User: The target is a transcriptional regulatory protein from Thermosipho: MKTNEIKKGEKIFEEGQEANSVYLIKSGEVVVKFGQLEEKLEKNDVIGIESLINENYTESAIAHTDVKLTELTPEEFKELYSGTDVEKKAIKSFTKRTMKLLGWL

The starting binder is a nanobody: EVQLVESGGGLVQAGESLRLSCAASGSGSRIDYAGWYRQPPGKQREGVAAILSGDRTYYAESVKGRFAISKANAKNTVYLQMNSLRPEDTAVYYCKVYIGGELYWGQGTQVTVSS

Predicted starting complex, target first:
């Protein structure tokens, strides 16, 4: 588990890249891009949830402002956040984005 | 370059079953997400079923308990099992897949359910 500081405009991860990390946003804004859609995420949001199921990232994440992130392995995230409101909110947020992508929301 | 091949449609009697298939080719990537949609005669296209990460599934209320979506990653194929079919299920059925960061639609397959 480590803290990453990412400058505005820098990529955190790309669609198709092997998903090895989950990130918790500590400050700043991140834009996620998926298909032809994008959304802004902020403090206390989680990105890179695909790593929990051993998949590649299905969206790209880019710093919209300067950001601070906590980077966790899937194992660390499960140990610290399994069954928590943080995990539930992250899964709900990710599910909502993918349902929008499919045109259900 | 990505191609979707839909199959399994046809004419059946009420109460019978059909299985639709949607196979993706021309991509080095696996299908990440998929959905089945239908357009009844004279109506707008509507969502029927979706399969998301972790094989989580969602259904329209009108088909819940009768239809089942599934994915076979080894064949890069999505299925729709349609049981207890009714005349109101008559529609052109389309698959939509998210693969390689992009969305693709199938060409559609007709399902006709007679009384």

Where do they meet?

Reply: The nanobody covers a largely hydrophobic helical stretch of the target, including Phe94, Thr95, Thr98, Met99, Leu101 and Leu102, along with loop residues Glu15, Glu55, Thr58 and Trp104. Numbering runs sequentially along each chain and follows no antibody scheme. All structures are computed, and every verdict on binding comes from a predicted interface score rather than a measurement. Each trial modifies the best design so far, the incumbent.

User: What does Tyr98 to His do in CDR3?

Reply: It is disfavored by the calculation. The tyrosine lies against target Thr58 and Leu101 and hydrogen-bonds to the Thr58 backbone. Histidine only grazes target Glu15, and the pose shifts, suggesting that the smaller ring cannot span this gap.

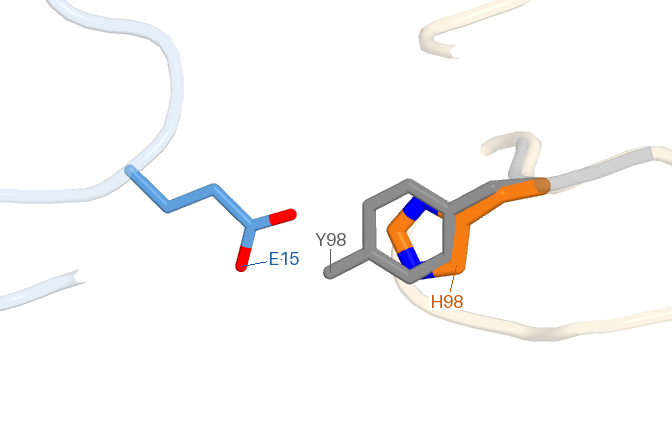
Tyr98 to His near target Glu15, with the old binder laid onto the new pose, the old side chain gray, the new one orange and target residues blue. Dashes in these pictures mark polar contacts in a single prediction; the discussion ignores those that don't recur across predictions.

User: And Leu52 to Arg, in CDR2?

Reply: That is far inferior by the score. Leucine rests against target Met99, whereas the arginine variant has no reliable placement. A long, charged side chain probably suits this greasy surface poorly.

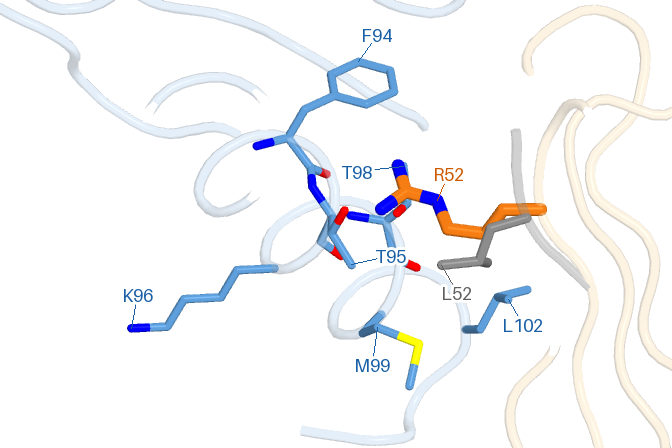
Leu52 to Arg, overlaid on the earlier pose near target Thr95, Thr98 and Met99.

User: What about Gly54 to Ile in the same loop?

Reply: The calculation disfavors it. Glycine just brushes target Ile53, while isoleucine reaches target Ile49 and Phe94. However, binder Leu52 leaves Met99, and binder Arg56 and Tyr98 lose hydrogen bonds, so the added bulk may disturb more than it contributes.

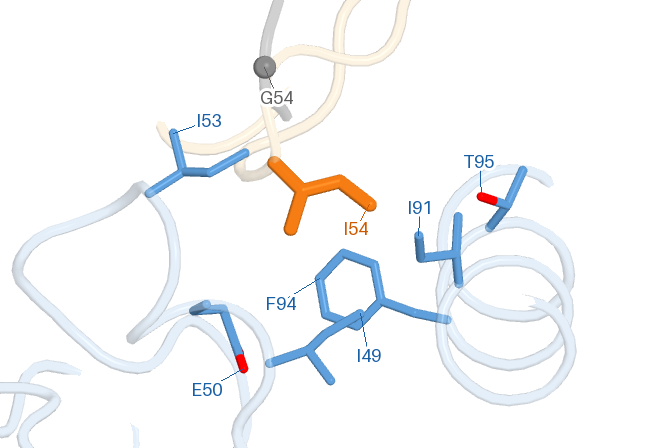
Gly54 to Ile beside target Ile49, Ile53 and Phe94.

User: How do Gly101 to Asp and Leu103 to Tyr fare together?

Reply: This CDR3 pair is strongly disfavored. In the incumbent, the Gly101 backbone hydrogen-bonds to target Glu15, and Leu103 meets target Leu101. The variant yields no dependable pose. Aspartate might repel Glu15, but the trial cannot separate the mutations.

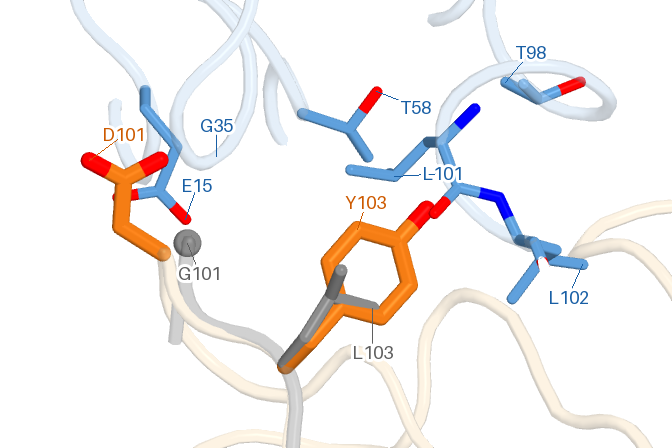
Gly101 to Asp and Leu103 to Tyr, overlaid on the earlier pose near target Glu15 and Leu101.

User: What happens with Leu52 to Phe?

Reply: By the score, it is much inferior. Leucine's contact with target Met99 gives way to an uncertain pose. Hydrophobicity alone is apparently insufficient, and the rigid ring may be too large.

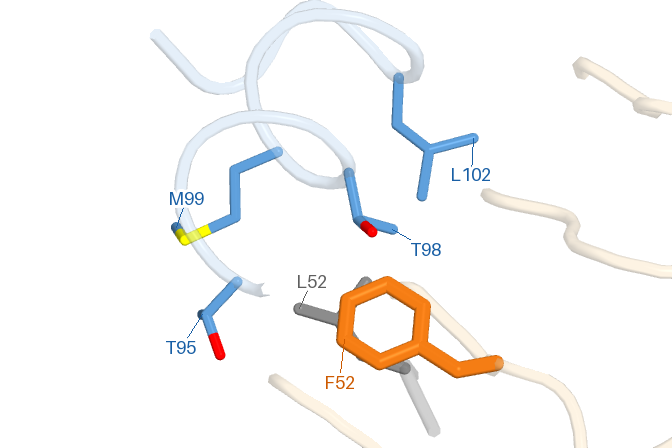
Leu52 to Phe near target Thr95, Thr98, Met99 and Leu102.

User: And Tyr33 to His, in CDR1?

Reply: The calculation favors it, making this the new incumbent. Histidine keeps tyrosine's contacts with target Thr58, Phe94, Thr98 and Leu102, but gives up Leu101 and the hydrogen bond to Thr58. Binder Ala50 now reaches target Met99, and Leu52 adds Thr95 and Thr98, although binder Arg56 and Tyr98 lose hydrogen bonds. The smaller ring may let CDR2 settle against the helix.

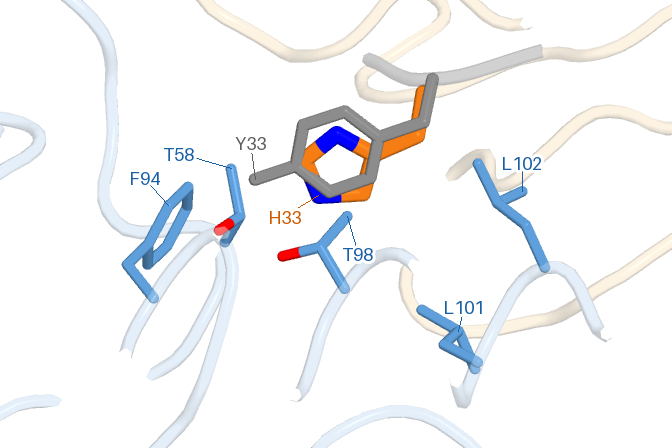
Tyr33 to His among target Thr58, Phe94, Thr98 and Leu102.

User: What about Arg30 to Tyr with Gly101 to Tyr?

Reply: The pair is heavily disfavored. In CDR1, Arg30 forms a salt bridge with target Glu55, and its replacement finds no lasting partner. Tyr101 leans on target Glu15 and Gly16, where glycine makes only faint contact. Losing the charge pair could be costly, though neither mutation is isolated.

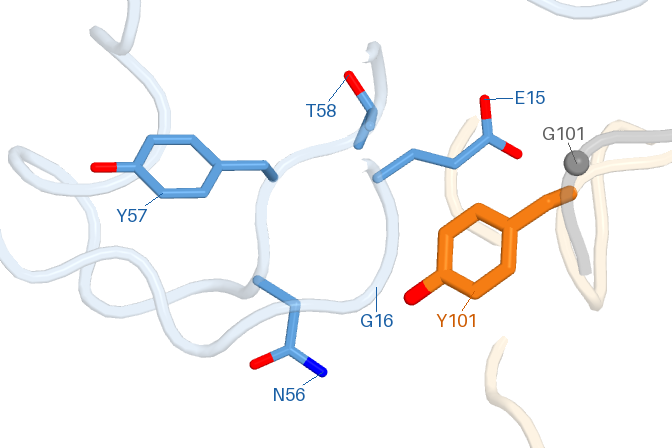
Gly101 to Tyr beside target Glu15 and Gly16.

User: How does Tyr58 to Phe in CDR2 compare?

Reply: It is about level by the score, so Tyr58 stays. Either ring lies against target Thr95 and Met99, suggesting that the hydroxyl matters little. Binder Arg56 regains its hydrogen bond to Thr95 without evident benefit.

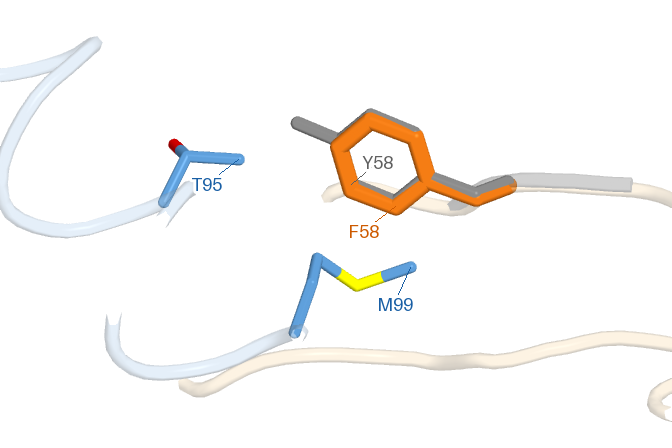
Tyr58 to Phe against target Thr95 and Met99.

User: And Asp32 to Ala with Arg56 to Pro?

Reply: This variant is superior by the score, and both mutations join His33 in the incumbent. Asp32 in CDR1 touches target Thr58 but sits near the similarly charged Glu15. Alanine removes that charge and only skims Thr58. Neither residue at binder position 56 holds a steady contact, while binder Tyr98 trades contact with target Gly35 for Thr58 and its backbone hydrogen bond. Relief of repulsion is plausible, but proline could also help by shaping CDR2.

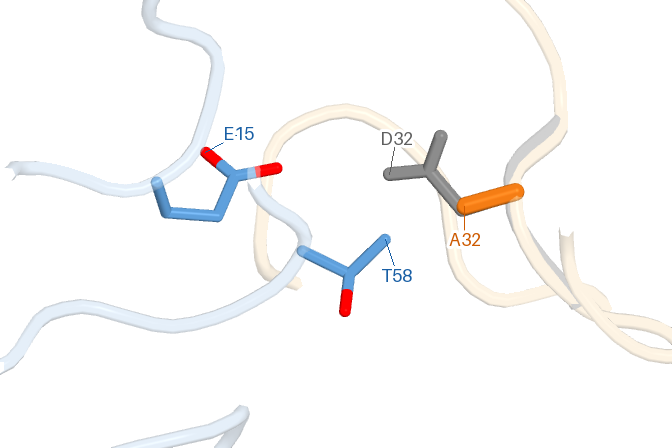
Asp32 to Ala near target Glu15 and Thr58.

User: What comes of Tyr59 to Asp with Leu103 to Arg?

Reply: The calculation strongly disfavors them. Position 59 in CDR2 hardly reaches target Trp104 either way. Arg103 keeps leucine's contact with target Leu101 and adds a hydrogen bond to its backbone, but binder Tyr98 leaves Thr58 for Glu15 and Gly35. That rearrangement may contribute, though the responsible mutation is unclear.

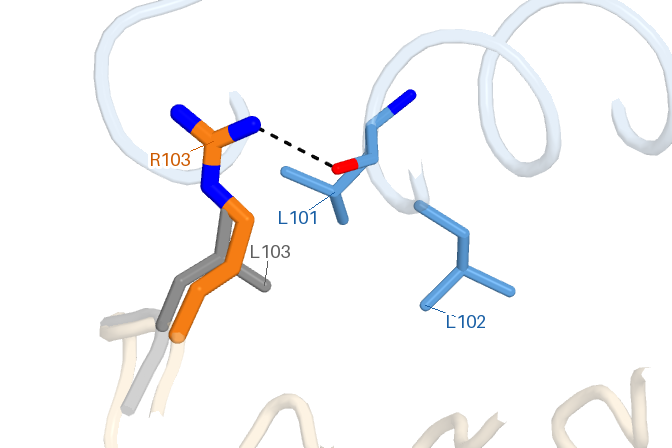
Leu103 to Arg beside target Leu101 and Leu102.

User: And Leu103 to Tyr alone?

Reply: It is far inferior by the score. Tyrosine loses most of leucine's contact with target Leu101, and binder Tyr98 again abandons Thr58 for Glu15 and Gly35. A large side chain here seems to upset the seating of CDR3.

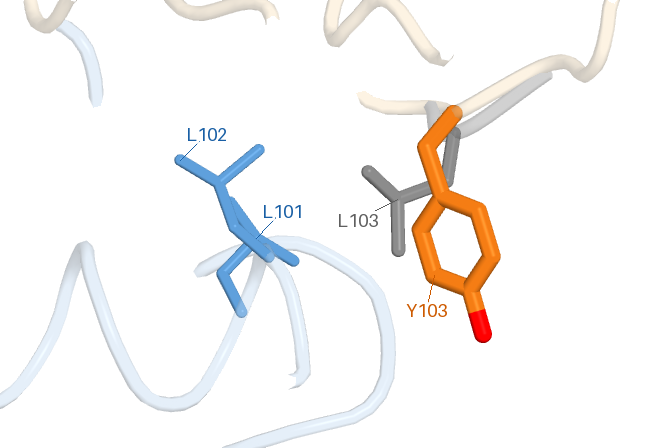
Leu103 to Tyr beside target Leu101 and Leu102.

User: What about Leu52 to Glu with Tyr59 to Trp?

Reply: Together they are sharply disfavored. Glutamate hydrogen-bonds to target Thr95 and Thr98 and reaches Phe94, but lacks leucine's Met99 contact. Trp59 loses tyrosine's faint touch on target Trp104. Although CDR1 gains contacts, including the Arg30 salt bridge, binder Tyr98 leaves Thr58. Burying a charge may cost more than the new bonds repay, but the tryptophan could share the blame.

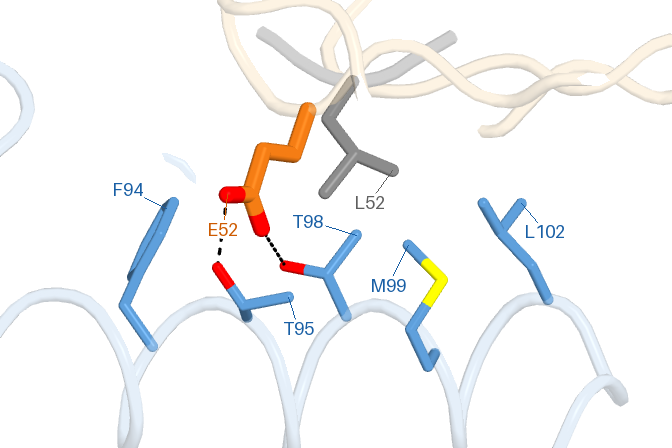
Leu52 to Glu among target Phe94, Thr95, Thr98 and Met99.

User: How does Ser53 to Ile in CDR2 fare?

Reply: It is favored by the calculation and enters the incumbent. Serine scarcely reaches target Ile53, Glu55 and Thr58, whereas isoleucine nestles against all of them and Phe94. Binder His33 loses contact with Thr58, but filling this partly hydrophobic space appears to outweigh that.

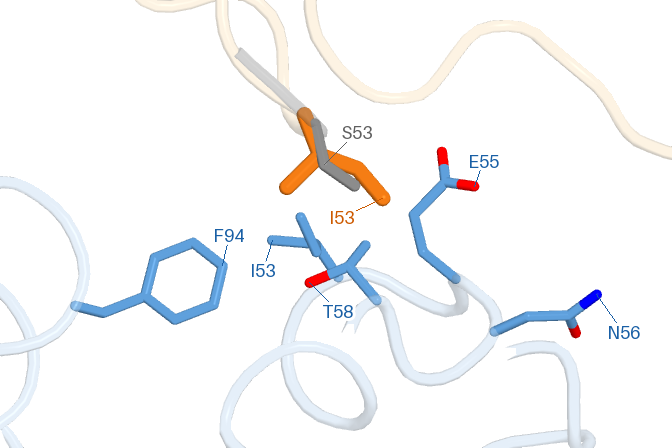
Binder Ser53 to Ile among target Ile53, Glu55, Thr58 and Phe94.

User: And His33 to Gln?

Reply: The score rates it far inferior. Glutamine retains target Thr98 and Leu102 but loses Phe94, and binder Ala50, Leu52 and Ile53 each lose part of their footing. A compact ring may support the neighboring CDR2 in a way that a flexible amide cannot.

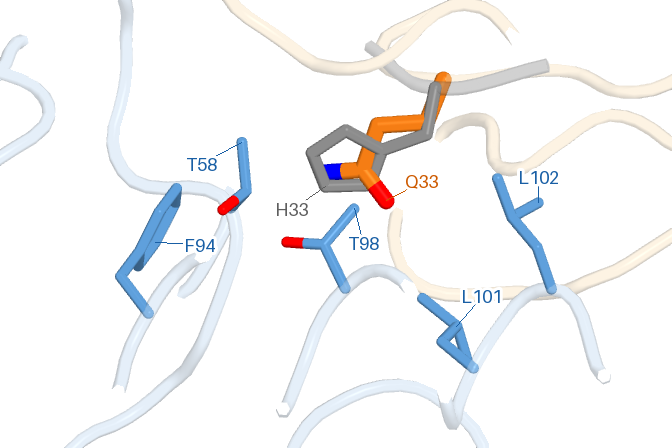
His33 to Gln near target Phe94, Thr98 and Leu102.

User: What about Leu52 to Gln with Leu103 to Thr?

Reply: The calculation finds little difference, so both leucines stay. Glutamine exchanges target Met99 for Phe94 and hydrogen-bonds to Thr95 and Thr98, while threonine preserves contact with target Leu101. Binder Lys96 moves its hydrogen bond from the Leu102 backbone to that of Leu101. Glutamine makes the same contacts as glutamate, hinting that charge is the liability, although the partner mutations differ.

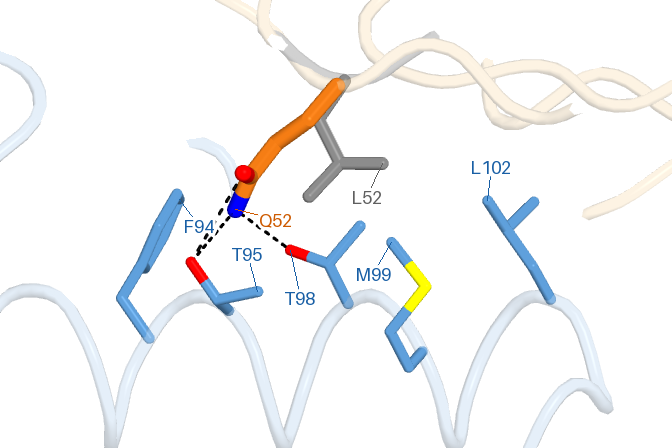
Leu52 to Gln among target Phe94, Thr95, Thr98 and Met99.

User: What does binder Ile53 to Val do?

Reply: It roughly ties by the score, and isoleucine remains. Valine also meets target Ile53, Glu55, Thr58 and Phe94, while binder His33 regains Thr58. The smaller branched side chain appears sufficient.

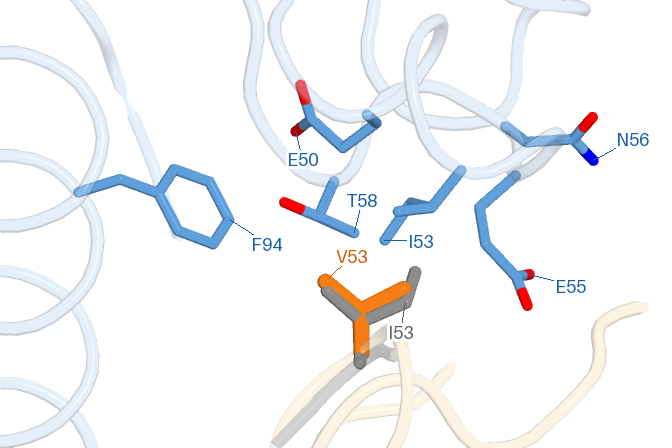
Binder Ile53 to Val among target Ile53, Glu55, Thr58 and Phe94.

User: And Tyr58 to Phe on this incumbent?

Reply: Again the calculation is essentially indifferent, and tyrosine is kept. Both rings contact target Thr95 and Met99, consistent with a dispensable hydroxyl.

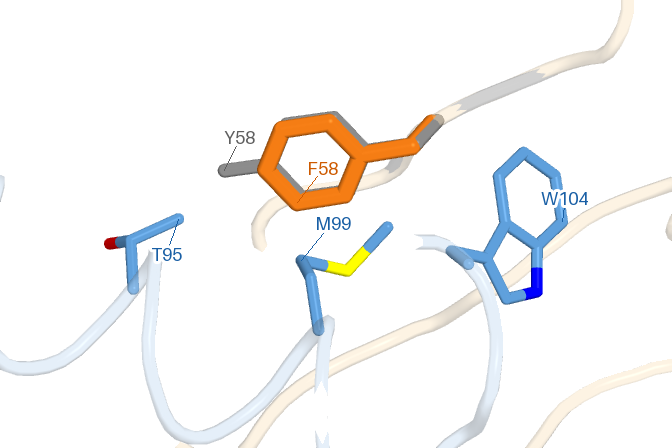
Tyr58 to Phe near target Thr95, Met99 and Trp104.

User: How about binder Ile53 to Tyr?

Reply: It is strongly disfavored by the calculation. Tyrosine still touches target Ile53, Glu55 and Thr58, but swaps Phe94 for Glu50. The long ring probably fits poorly in the space that isoleucine and valine occupy.

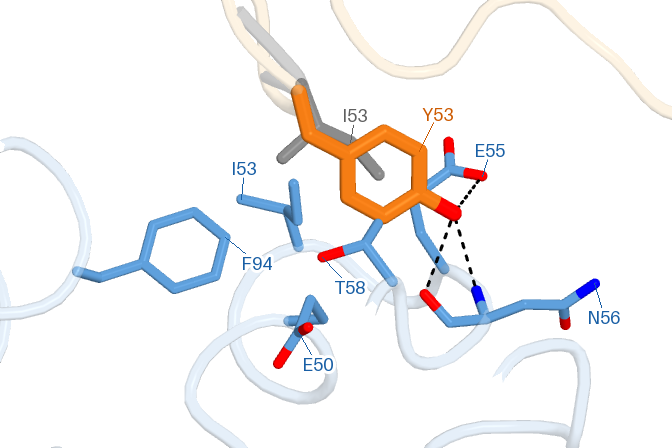
Binder Ile53 to Tyr near target Glu50, Ile53, Glu55 and Phe94.

User: What happens with Ala32 to Asp and His33 to Tyr?

Reply: Restoring these starting residues is far inferior by the score. Tyrosine recovers target Leu101 and the hydrogen bond to Thr58. Aspartate meets Thr58 more fully than alanine, but places negative charge near Glu15 and Glu55. Repulsion and ring size may both outweigh the added contacts.

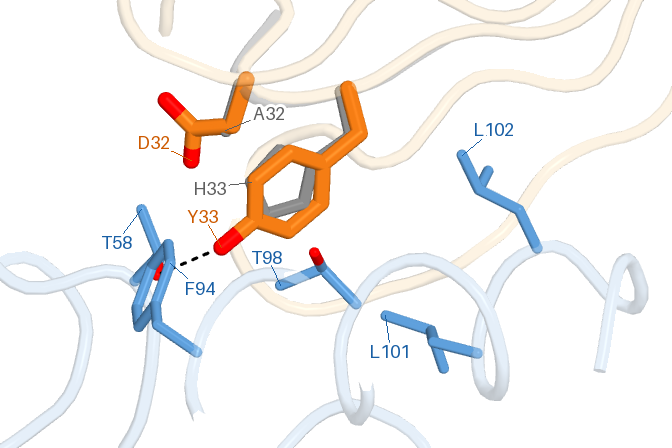
Ala32 to Asp and His33 to Tyr near target Thr58, Phe94, Thr98 and Leu101.

User: Which design is best overall?

Reply: The incumbent carrying Asp32 to Ala, Tyr33 to His, Ser53 to Ile and Arg56 to Pro is far superior to the start by the score, and its interface is confidently predicted.

Its sequence is: EVQLVESGGGLVQAGESLRLSCAASGSGSRIAHAGWYRQPPGKQREGVAAILIGDPTYYAESVKGRFAISKANAKNTVYLQMNSLRPEDTAVYYCKVYIGGELYWGQGTQVTVSS

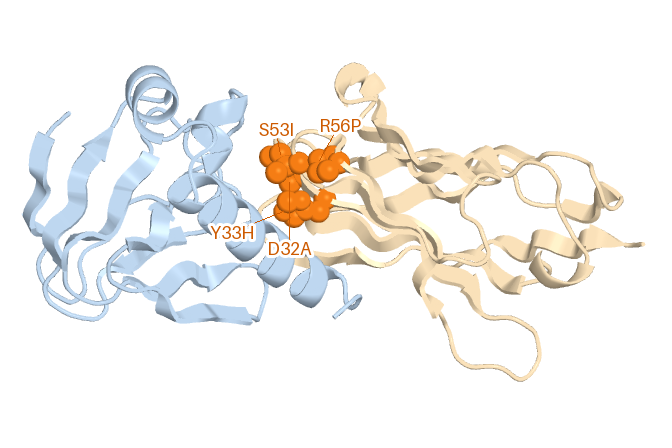
The whole final complex, with the target pale blue, the binder pale orange and side chains that differ from the start as orange spheres.

User: What does this target want from a binder?

Reply: The predictions favor compact side chains fitted against the target helix. Binder His33 supplies a small ring against Phe94, Thr98 and Leu102. Position 53 suits a branched hydrophobic residue, isoleucine or valine, that reaches Phe94. Leu52 covers Thr95, Thr98 and Met99, and Leu103 meets Leu101, with glutamine and threonine tolerated there as a pair. Tyrosine or phenylalanine serves at binder position 58.

Binder Tyr98 links target Phe34, Thr58 and Leu101, hydrogen-bonds to the Gly35 and Thr58 backbones, and is preferred to histidine. Binder Gly101 offers its backbone to Glu15 and Gly35. The binder's Tyr37 and Lys96 hydrogen-bond to the Leu102 backbone, and its Tyr37 and Ala50 flank Trp104, though no trial varies these three.

The predictions argue against large aromatics at binder positions 52, 53 and 103, arginine at 52, glutamine at 33 and isoleucine at 54. Less certainly, they discourage acidic residues at 52 or near target Glu15 and Glu55. Extra contacts and hydrogen bonds alone do not ensure better predicted binding.